# Fitting a minibinder to a Brevundimonas HNH endonuclease

A tryptophan at the start of a helix is the landmark of this site on an HNH endonuclease from Brevundimonas. Around it lie greasy side chains bordered by charged ones, facing a three-helix minibinder. Every structure and binding outcome here is computed, and none is measured.

Target: MRATCQKCNAAYMRGYLSTMRKTRPAKAILERAKQRARRQGIPYSLRRQDIVLPTRCPVLGLPLIVGEARSDASPSLDRIDPAKGYQPGNVRVICDQANRLKGNRSLGEVLRLSQAGPRCRRSAYAAVAAYMEREALLVEVKQKAAREISPNNPWAVVAEFLERKFREFPIKSNK

Starting binder: MTAEEFKEFLSEQSDGDYDPDDPEEKAAAEMVEEIVDAAYKGVDDDDPEAIAKRRKALRDRLRSL

Backbone model:
Amino acid sequence: MRATCQKCNAAYMRGYLSTMRKTRPAKAILERAKQRARRQGIPYSLRRQDIVLPTRCPVLGLPLIVGEARSDASPSLDRIDPAKGYQPGNVRVICDQANRLKGNRSLGEVLRLSQAGPRCRRSAYAAVAAYMEREALLVEVKQKAAREISPNNPWAVVAEFLERKFREFPIKSNK
Amino acid sequence: MTAEEFKEFLSEQSDGDYDPDDPEEKAAAEMVEEIVDAAYKGVDDDDPEAIAKRRKALRDRLRSL
């Protein structure tokens, strides 16, 4: 009869968690957000189907890196409206750097930083402001969809289309 | 281009009820193009004040519909 040593358990758990981050990155993102919500008293009602991992940060355009030690490029979960919880429709997967730049700042505060803040961060703050503004447009579309009574509500389809399109960093069109 | 992408998406969602000449569907497709254009311009904008004003006008229009 053998007791499992604490060092063996810790090494096993580190290996297991590393494998989960590499093979199940959406679950790892949600688990980290759930722990943050618990620590900060923020409501949490997310399920795995409520997030989709993009290839690039939709805010800053840098490729997301999963399954490695945390960095600026690690996926993070943004609460679009910080007055709401981690709930369906209020989250977006973005890079850790963008999430820190946004923080709990208002759009006006982010715009001010993009214009008069530290010179090395102004373009990053401008990208955060653009993200916040397009998410605000999507909120207005969702509200229009909710007001529409028609059984063939095209505005609900617009909201779903934009939700999918805004998961990825915008690519400039030459038109 | 974006409006055409949206019309394909709409056709897939409508279970054969899609009518490309329906005025409401045309208005939705045009609005999608405006929203995406306004969203993408803010990344490289030479006139951020004008872009913010355009985005605000679009939000106000959406609220009034």
């Amino acid at each position: 009869m053998r007791a499992t040593c604490q060092k063996c358990n810790a090494a096993y758990m580190r290996g297991y968690l590393s494998t989960m981050r590499k093979t199940r990155p959406a679950k790892a993102i949600l688990e980290r957000a759930k722990q943050r919500a618990r620590r900060q008293g923020i409501p949490y009602s997310l399920r795995r189907q409520d997030i989709v991992l993009p290839t690039r940060c939709p805010v800053l355009g840098l490729p997301l890196i999963v399954g490695e030690a945390r960095s600026d490029a690690s996926p993070s979960l943004d609460r679009i409206d910080p007055a709401k919880g981690y709930q369906p429709g209020n989250v977006r997967v973005i890079c850790d750097q963008a999430n820190r730049l946004k923080g709990n700042r208002s759009l006006g505060e982010v715009l001010r930083l993009s214009q008069a803040g530290p010179r090395c961060r102004r373009s990053a703050y401008a990208a955060v402001a653009a993200y916040m503004e397009r998410e605000a447009l999507l909120v207005e579309v969702k509200q229009k969809a909710a007001r529409e009574i028609s059984p063939n509500n095209p505005w609900a389809v617009v909201a779903e289309f934009l939700e999918r399109k805004f998961r990825e960093f915008p690519i400039k069109s030459n038109k | 281009m974006t409006a055409e992408e949206f019309k394909e998406f709409l056709s897939e969602q409508s279970d054969g009820d899609y009518d490309p000449d329906d005025p409401e569907e045309k208005a939705a497709a045009e609005m999608v193009e405006e929203i995406v254009d306004a969203a993408y311009k803010g990344v490289d904008d030479d006139d951020p004040e004008a872009i913010a004003k355009r985005r605000k006008a679009l939000r106000d229009r959406l609220r009034s519909l």

Residues 1 to 65 are the binder's, while those above 100, including that tryptophan, Trp155, are the target's. Each round edits the incumbent, the best design so far, and is judged against it.

## Around Trp155 and Leu137

Binder Glu24 hydrogen-bonds to Trp155, Leu58 rests on Leu137, and Arg63 forms a salt bridge with Glu140. Would Glu24Asp, Leu58Ala and Arg63Thr help or hurt the predicted interaction?

They hurt, leaving no reliable placement for the binder. Each side chain is shorter and may no longer reach its partner.

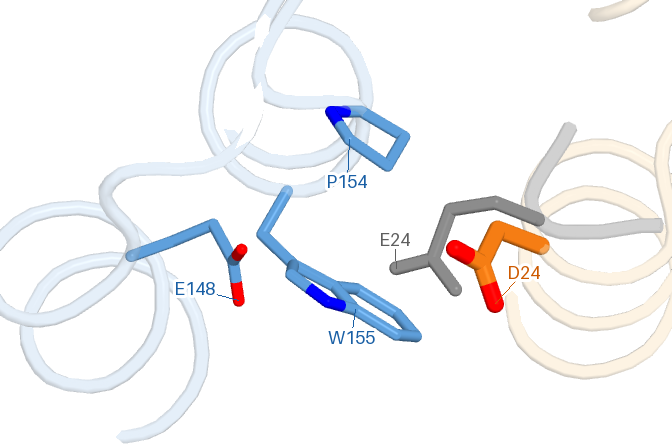
Glu24Asp near Glu148, Pro154 and Trp155, with the old side chain gray, the new one orange and target residues blue. The close-ups each come from a single predicted structure, whose polar contacts are dashed; the text follows the consensus of the predictions, so the two can differ.

Loop residue Val43 touches Phe169 and Pro170, while Leu62 in helix 3 lies against Glu140, Val141 and Trp155. Is a variant with Val43Arg and Leu62Asp worth pursuing?

No, it is predicted to bind worse, and its position is uncertain. Both edits put charge against greasy surfaces, and Asp62 may also repel Glu140.

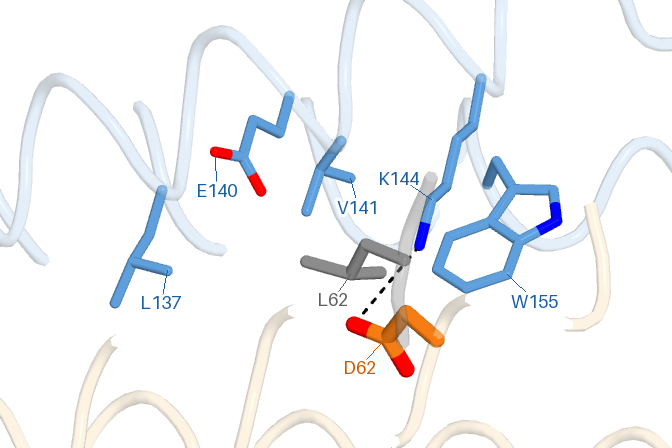
Leu62Asp beside Glu140, Val141 and Trp155.

Phe6 in helix 1 covers Val157, Val158 and Phe161, and Asp44 pairs with Lys172. Do Phe6Gln, Asp44Glu and Leu62Val, this last beside Trp155, tighten or loosen the modelled complex?

They loosen it greatly, and no dependable arrangement emerges. Glutamate keeps the charge, so the likelier cause is lost hydrophobic bulk at 6 and 62.

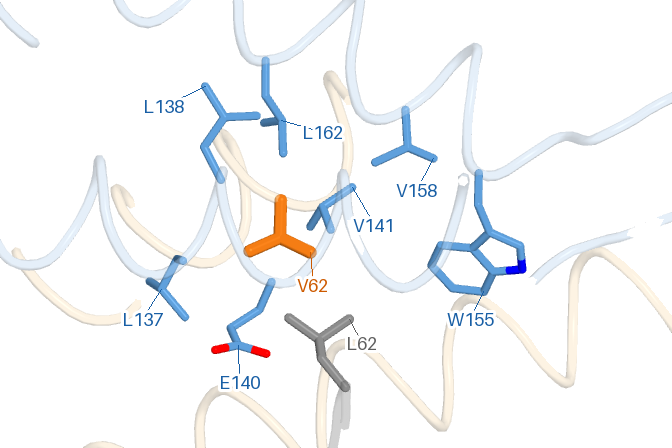
Leu62Val near Val141 and Trp155, with the variant overlaid on the earlier pose.

## Near Glu133 and the target's tail

In helix 3, Ile51 has no lasting contact and Arg55 forms a salt bridge with Glu133. Do Ile51Met and Arg55Phe make a stronger binder?

Yes, far stronger in the prediction, and this becomes the incumbent. Met51 reaches Ile171, and Phe55 lies against Glu133 and Arg134, whose carbon stems can support a ring. The binder shifts, setting Pro48 on Ala126 and Ala127, and Ala52 on Ala130, while Ala39 loses its contacts. Broader nonpolar packing probably outweighs the lost bridge, though neither edit can be credited alone.

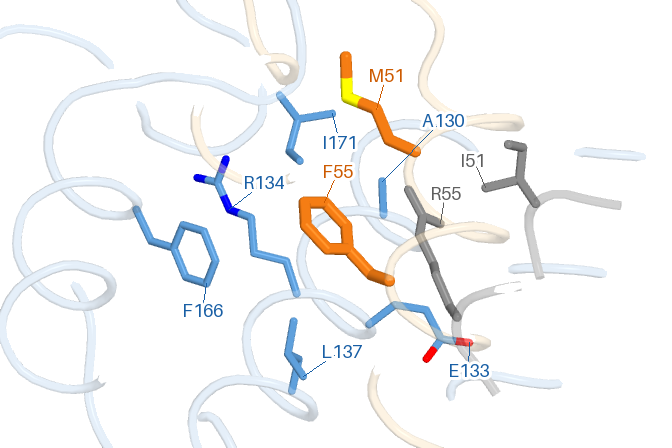
Arg55Phe and Ile51Met near Glu133, Arg134 and Ile171.

Val36 grazes Phe161, loop residue Asp45 has no regular partner, and Lys56 leans on Glu133. What would Val36Leu, Asp45Arg and Lys56Arg do to the interaction?

They are predicted to help, and all are carried forward. Leu36 packs against Phe161, Arg45 lies on Phe169 and hydrogen-bonds to the Pro170 backbone, and Arg56 forms a salt bridge with Glu133. Extra reach plausibly serves each. The binder moves again, and Glu12 pairs with Arg164.

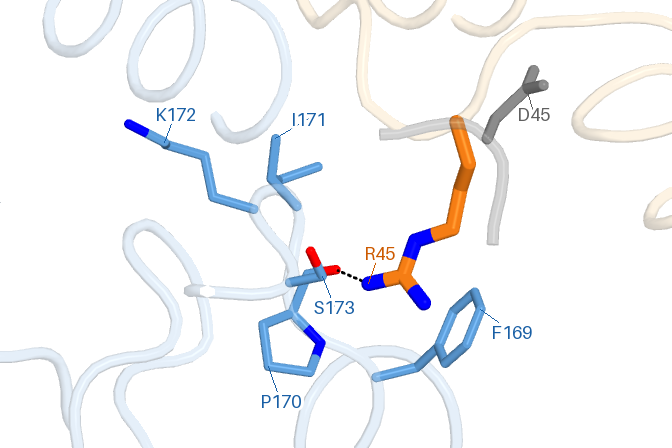
Asp45Arg beside Phe169 and Pro170.

## The margins of the interface

Gln13 brushes Glu160, while Ser14 and Glu25 make no sustained contact. Are Gln13Leu, Ser14Thr and Glu25Val worth pursuing?

Yes, predicted binding improves, and this is the new incumbent. Leu13 only skims Arg164 and the others stay clear, so their contacts do not explain the gain. Elsewhere, Leu36 meets Leu162 and Tyr40 hydrogen-bonds to Arg134.

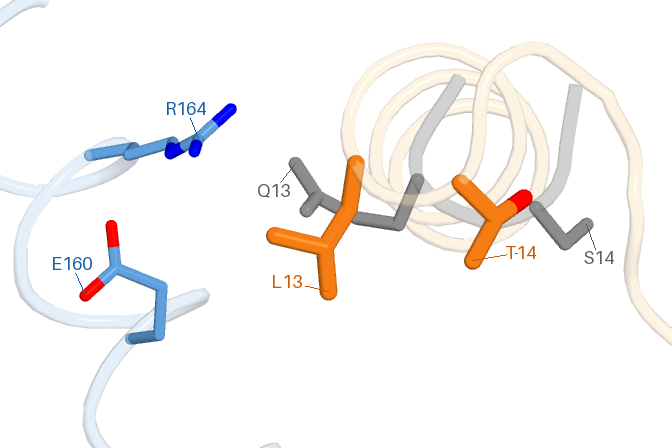
Gln13Leu and Ser14Thr near Glu160 and Arg164.

Thr2 and Lys41 sit off the target, and Glu49 in helix 3 just reaches Gln115. Do Thr2Val, Lys41Gly and Glu49Ala tighten or loosen the modelled complex?

They loosen it. Ala49 grazes Ala126, the others remain unengaged, and helix 2 loses contacts with Asn152, Pro154 and Val157. The cause seems indirect, perhaps a floppier loop at Gly41.

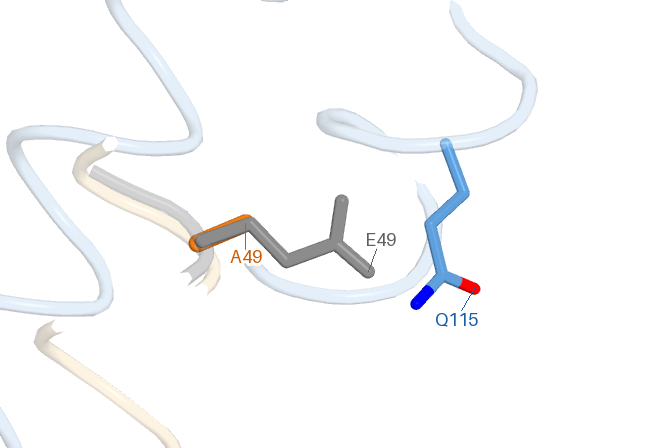
Glu49Ala near Gln115.

Leu13 skims Arg164, Tyr40 touches Phe169 and bonds to Arg134, and Ala52 sits on Ala130. Is the variant with Leu13Asp, Tyr40Leu and Ala52Ile a stronger binder?

No, it is predicted to be weaker. Ile52 spreads over Ala129, Ala130 and Glu133, but Leu40 has no hydroxyl for Arg134, and Asp13 brings negative charge near Glu160. Those costs may outweigh the added packing.

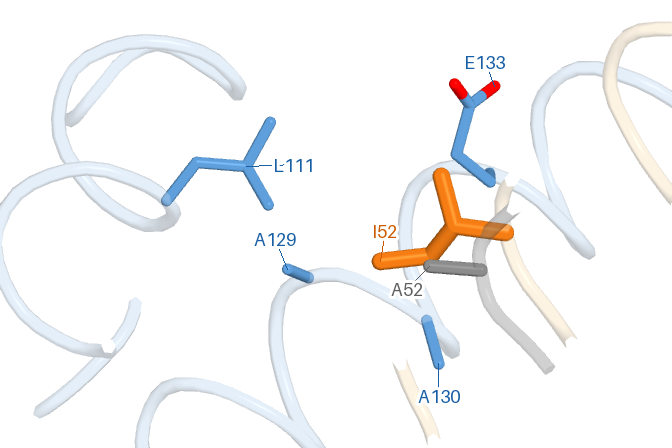
Ala52Ile against Ala129, Ala130 and Glu133.

## The Phe161 face and helix 3

Phe9 spans Val157, Glu160, Phe161 and Arg164, while Leu58 rests on Leu137. Would Phe9Met and Leu58Tyr help or hurt?

They hurt predicted binding badly. Tyr58 still touches Leu137, but Met9 misses Arg164, and Glu5 loses Phe161 and its bridge to Lys165. A flat ring may seat helix 1 better than a flexible chain, or tyrosine may crowd position 58.

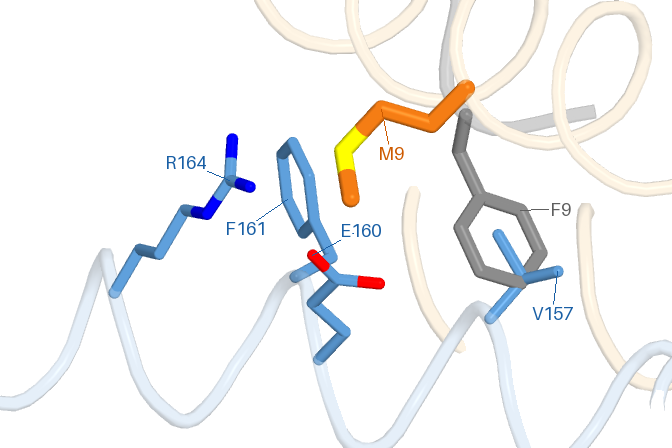
Phe9Met beside Val157, Glu160, Phe161 and Arg164, with the old binder overlaid on the new pose.

Glu24 now touches Asn152, Pro48 covers Ala126 and Ala127, and Arg63 pairs with Glu140. Is it worth pursuing Glu24Gln, Pro48Ile and Arg63Phe?

No, the variant is expected to bind worse. In a shifted complex, Gln24 hydrogen-bonds to Trp155, but Ile48 loses Ala127 and Phe63 finds no partner. The missing salt bridge is a plausible cost.

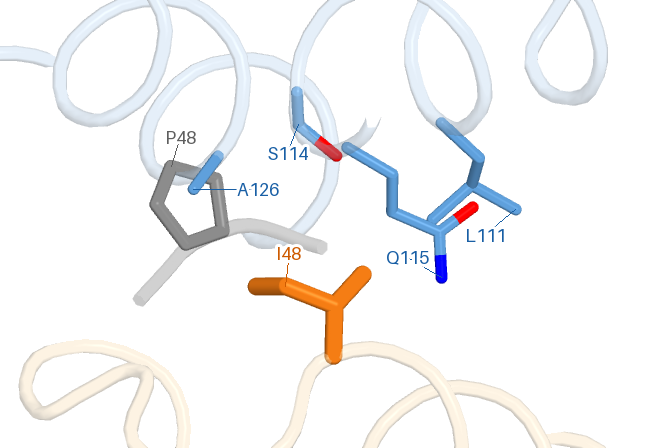
Pro48Ile near Gln115 and Ala126, with the old binder overlaid on the new pose.

Val43 now makes no lasting contact, and Glu49 brushes Gln115. In the model, do Val43Glu and Glu49Ala tighten or loosen the complex?

They loosen it. Glu43 stays unengaged and Ala49 grazes Ala126, which explains little. Helix 2 again loses contacts with Asn152, Pro154 and Val157.

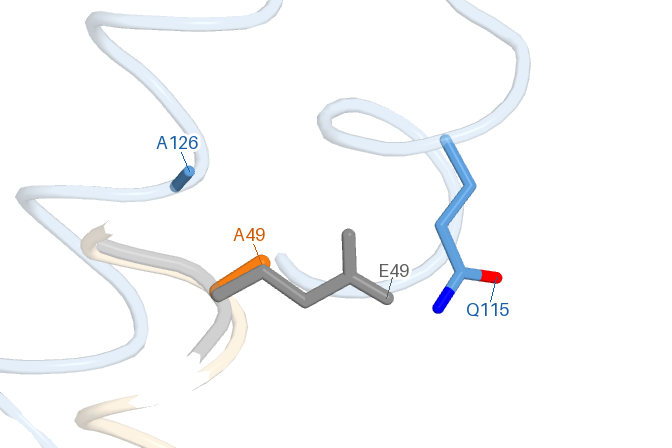
Glu49Ala near Gln115 and Ala126.

Arg61 in helix 3 has no regular partner. Does Arg61Lys, combined with Glu49Ala beside Gln115, give a stronger binder?

No, it is predicted to bind about as well, so the incumbent stays. Lys61 remains free and Ala49 again grazes Ala126. This suggests that the earlier losses involving Glu49Ala owed more to its companion edits.

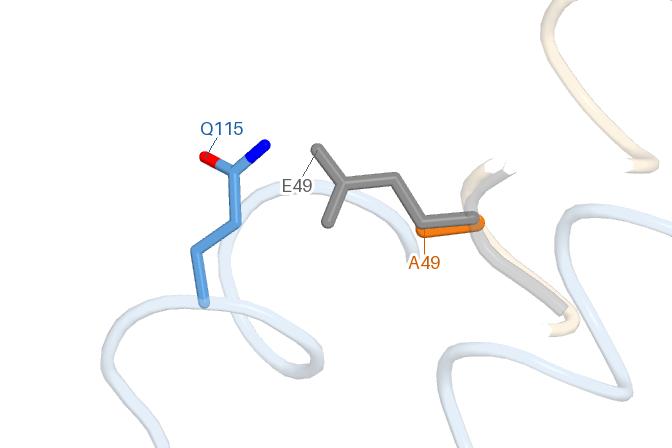
Glu49Ala beside Gln115.

## From Arg134 to Lys144

Asp46 pairs with Lys175, Phe55 nestles among Glu133, Arg134 and Ile171, and Leu58 touches Leu137. Would Asp46Glu, Phe55Asp and Leu58Phe help or hurt?

They hurt severely in the prediction, leaving no trustworthy placement. Asp55 gives up the ring and puts an acid near Glu133, a likely penalty, while Phe58 may be too bulky.

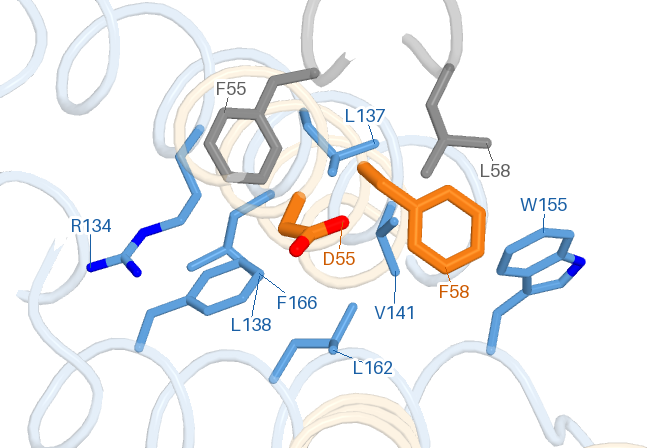
Phe55Asp and Leu58Phe near Arg134 and Leu137, with the variant overlaid on the earlier pose.

At the binder's end, the backbones of Leu62 and Leu65 hydrogen-bond to Lys144, and Arg63 pairs with Glu140. Are Leu62Phe, Arg63Tyr and Leu65Asp worth pursuing?

No, predicted binding is worse. Phe62 packs against Lys144 and Trp155, and Tyr63 against Glu140, but Asp65 comes away and both backbone bonds vanish. Arg59 takes over the bridge to Glu140, apparently without making up the loss.

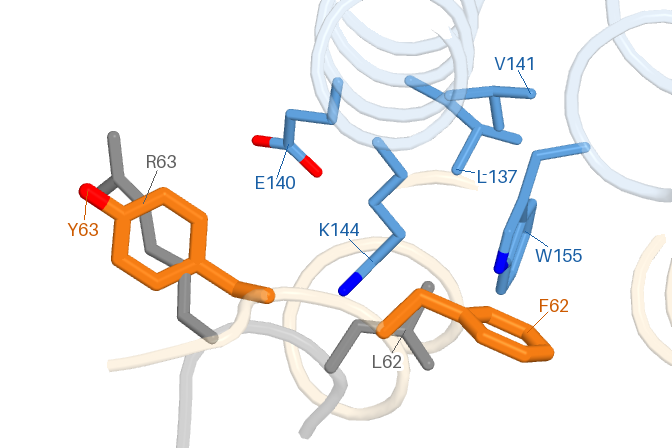
Leu62Phe and Arg63Tyr near Glu140, Lys144 and Trp155.

## Helix 2 and its neighbors

Phe9 lies across the Phe161 face, Ala27 in helix 2 is unengaged, and Phe55 touches Glu133, Arg134 and Ile171. Do Phe9Trp, Ala27Phe and Phe55Gln tighten or loosen the modelled complex?

They loosen it greatly. Trp9 keeps the same partners and Phe27 reaches Pro154 and Trp155, but Met31 loses Pro154 and Val158, and Gln55 retains only Glu133. Losing the ring at 55 is a likely contributor, as with aspartate.

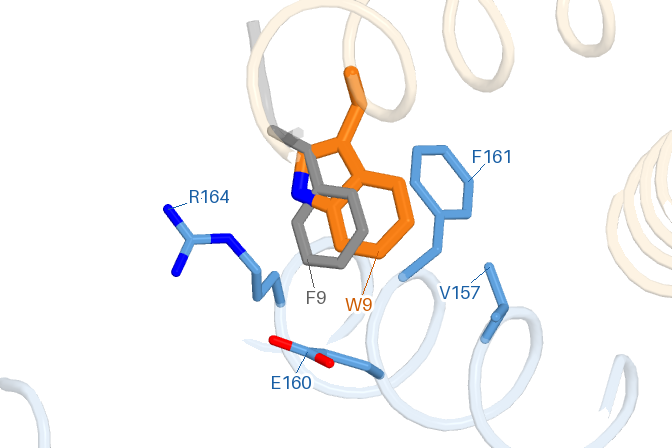
Phe9Trp against Val157, Glu160, Phe161 and Arg164.

Glu12 pairs with Arg164, Glu24 touches Asn152, and Ala52 sits on Ala130. Do Glu12Asn, Glu24Met and Ala52Lys make a stronger binder?

No, the prediction is weaker. The binder shifts, with Met24 on Pro154 and Trp155, Lys52 reaching Leu111, and Asn12 unpaired. The lost bridge may matter, as may replacing a small residue that lets the helices sit close.

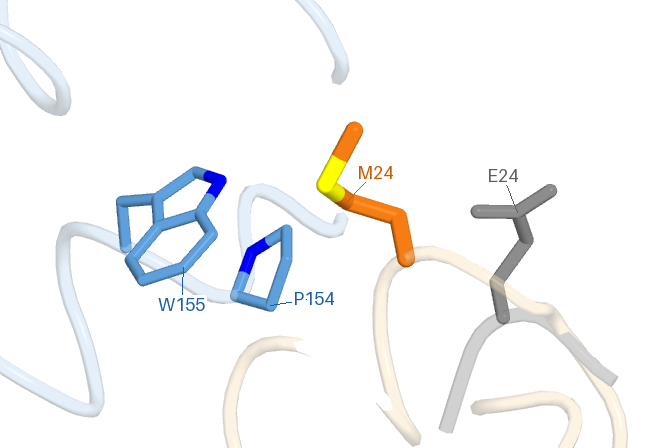
Glu24Met against Pro154 and Trp155, with the old binder overlaid on the new pose.

## What the target wants

The best design comes from round six and carries Gln13Leu, Ser14Thr, Glu25Val, Val36Leu, Asp45Arg, Ile51Met, Arg55Phe and Lys56Arg. It is predicted to bind far better than the start, with a confidently modelled interface.

Final binder: MTAEEFKEFLSELTDGDYDPDDPEVKAAAEMVEEILDAAYKGVDRDDPEAMAKRFRALRDRLRSL

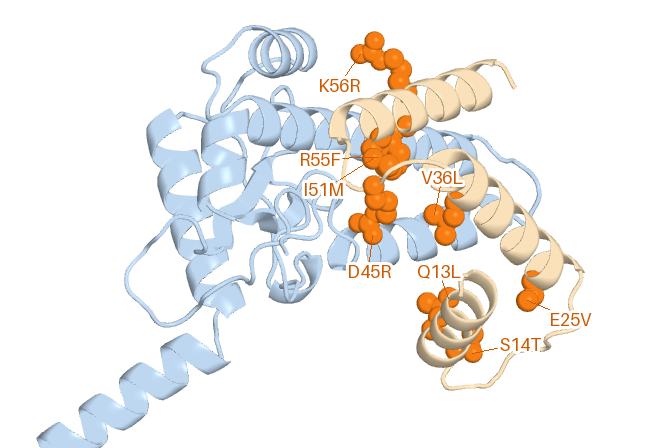
The final complex, with the target pale blue, the binder pale orange and changed side chains as orange spheres.

The predictions favor hydrophobic cover on the helix running from Pro154 to Leu162, supplied by Phe6, Phe9, Ala28, Met31, Val32, Ile35 and Leu36. Along the target's neighboring helix, they favor compact Pro48 and Ala52 over the alanine patch, an aromatic ring at 55, and leucine at 58 against Leu137.

Around this core, they favor complementary charges: Glu5 with Lys165, Glu12 with Arg164, Asp46 with Lys175, Arg56 with Glu133 and Arg63 with Glu140. Tyr40 and Arg45 each combine a hydrogen bond with packing on Phe169, and the backbones of Leu62 and Leu65 hold Lys144.

Because edits came in groups, single-position lessons remain inferences. The predictions discourage polar replacements for Phe6 or Phe55, acids near Glu133, Glu140 or Glu160, and resizing Phe9, Ala52, Leu58 or Leu62. They also give little reason to chase extra contact with Trp155 at the expense of the packing around it.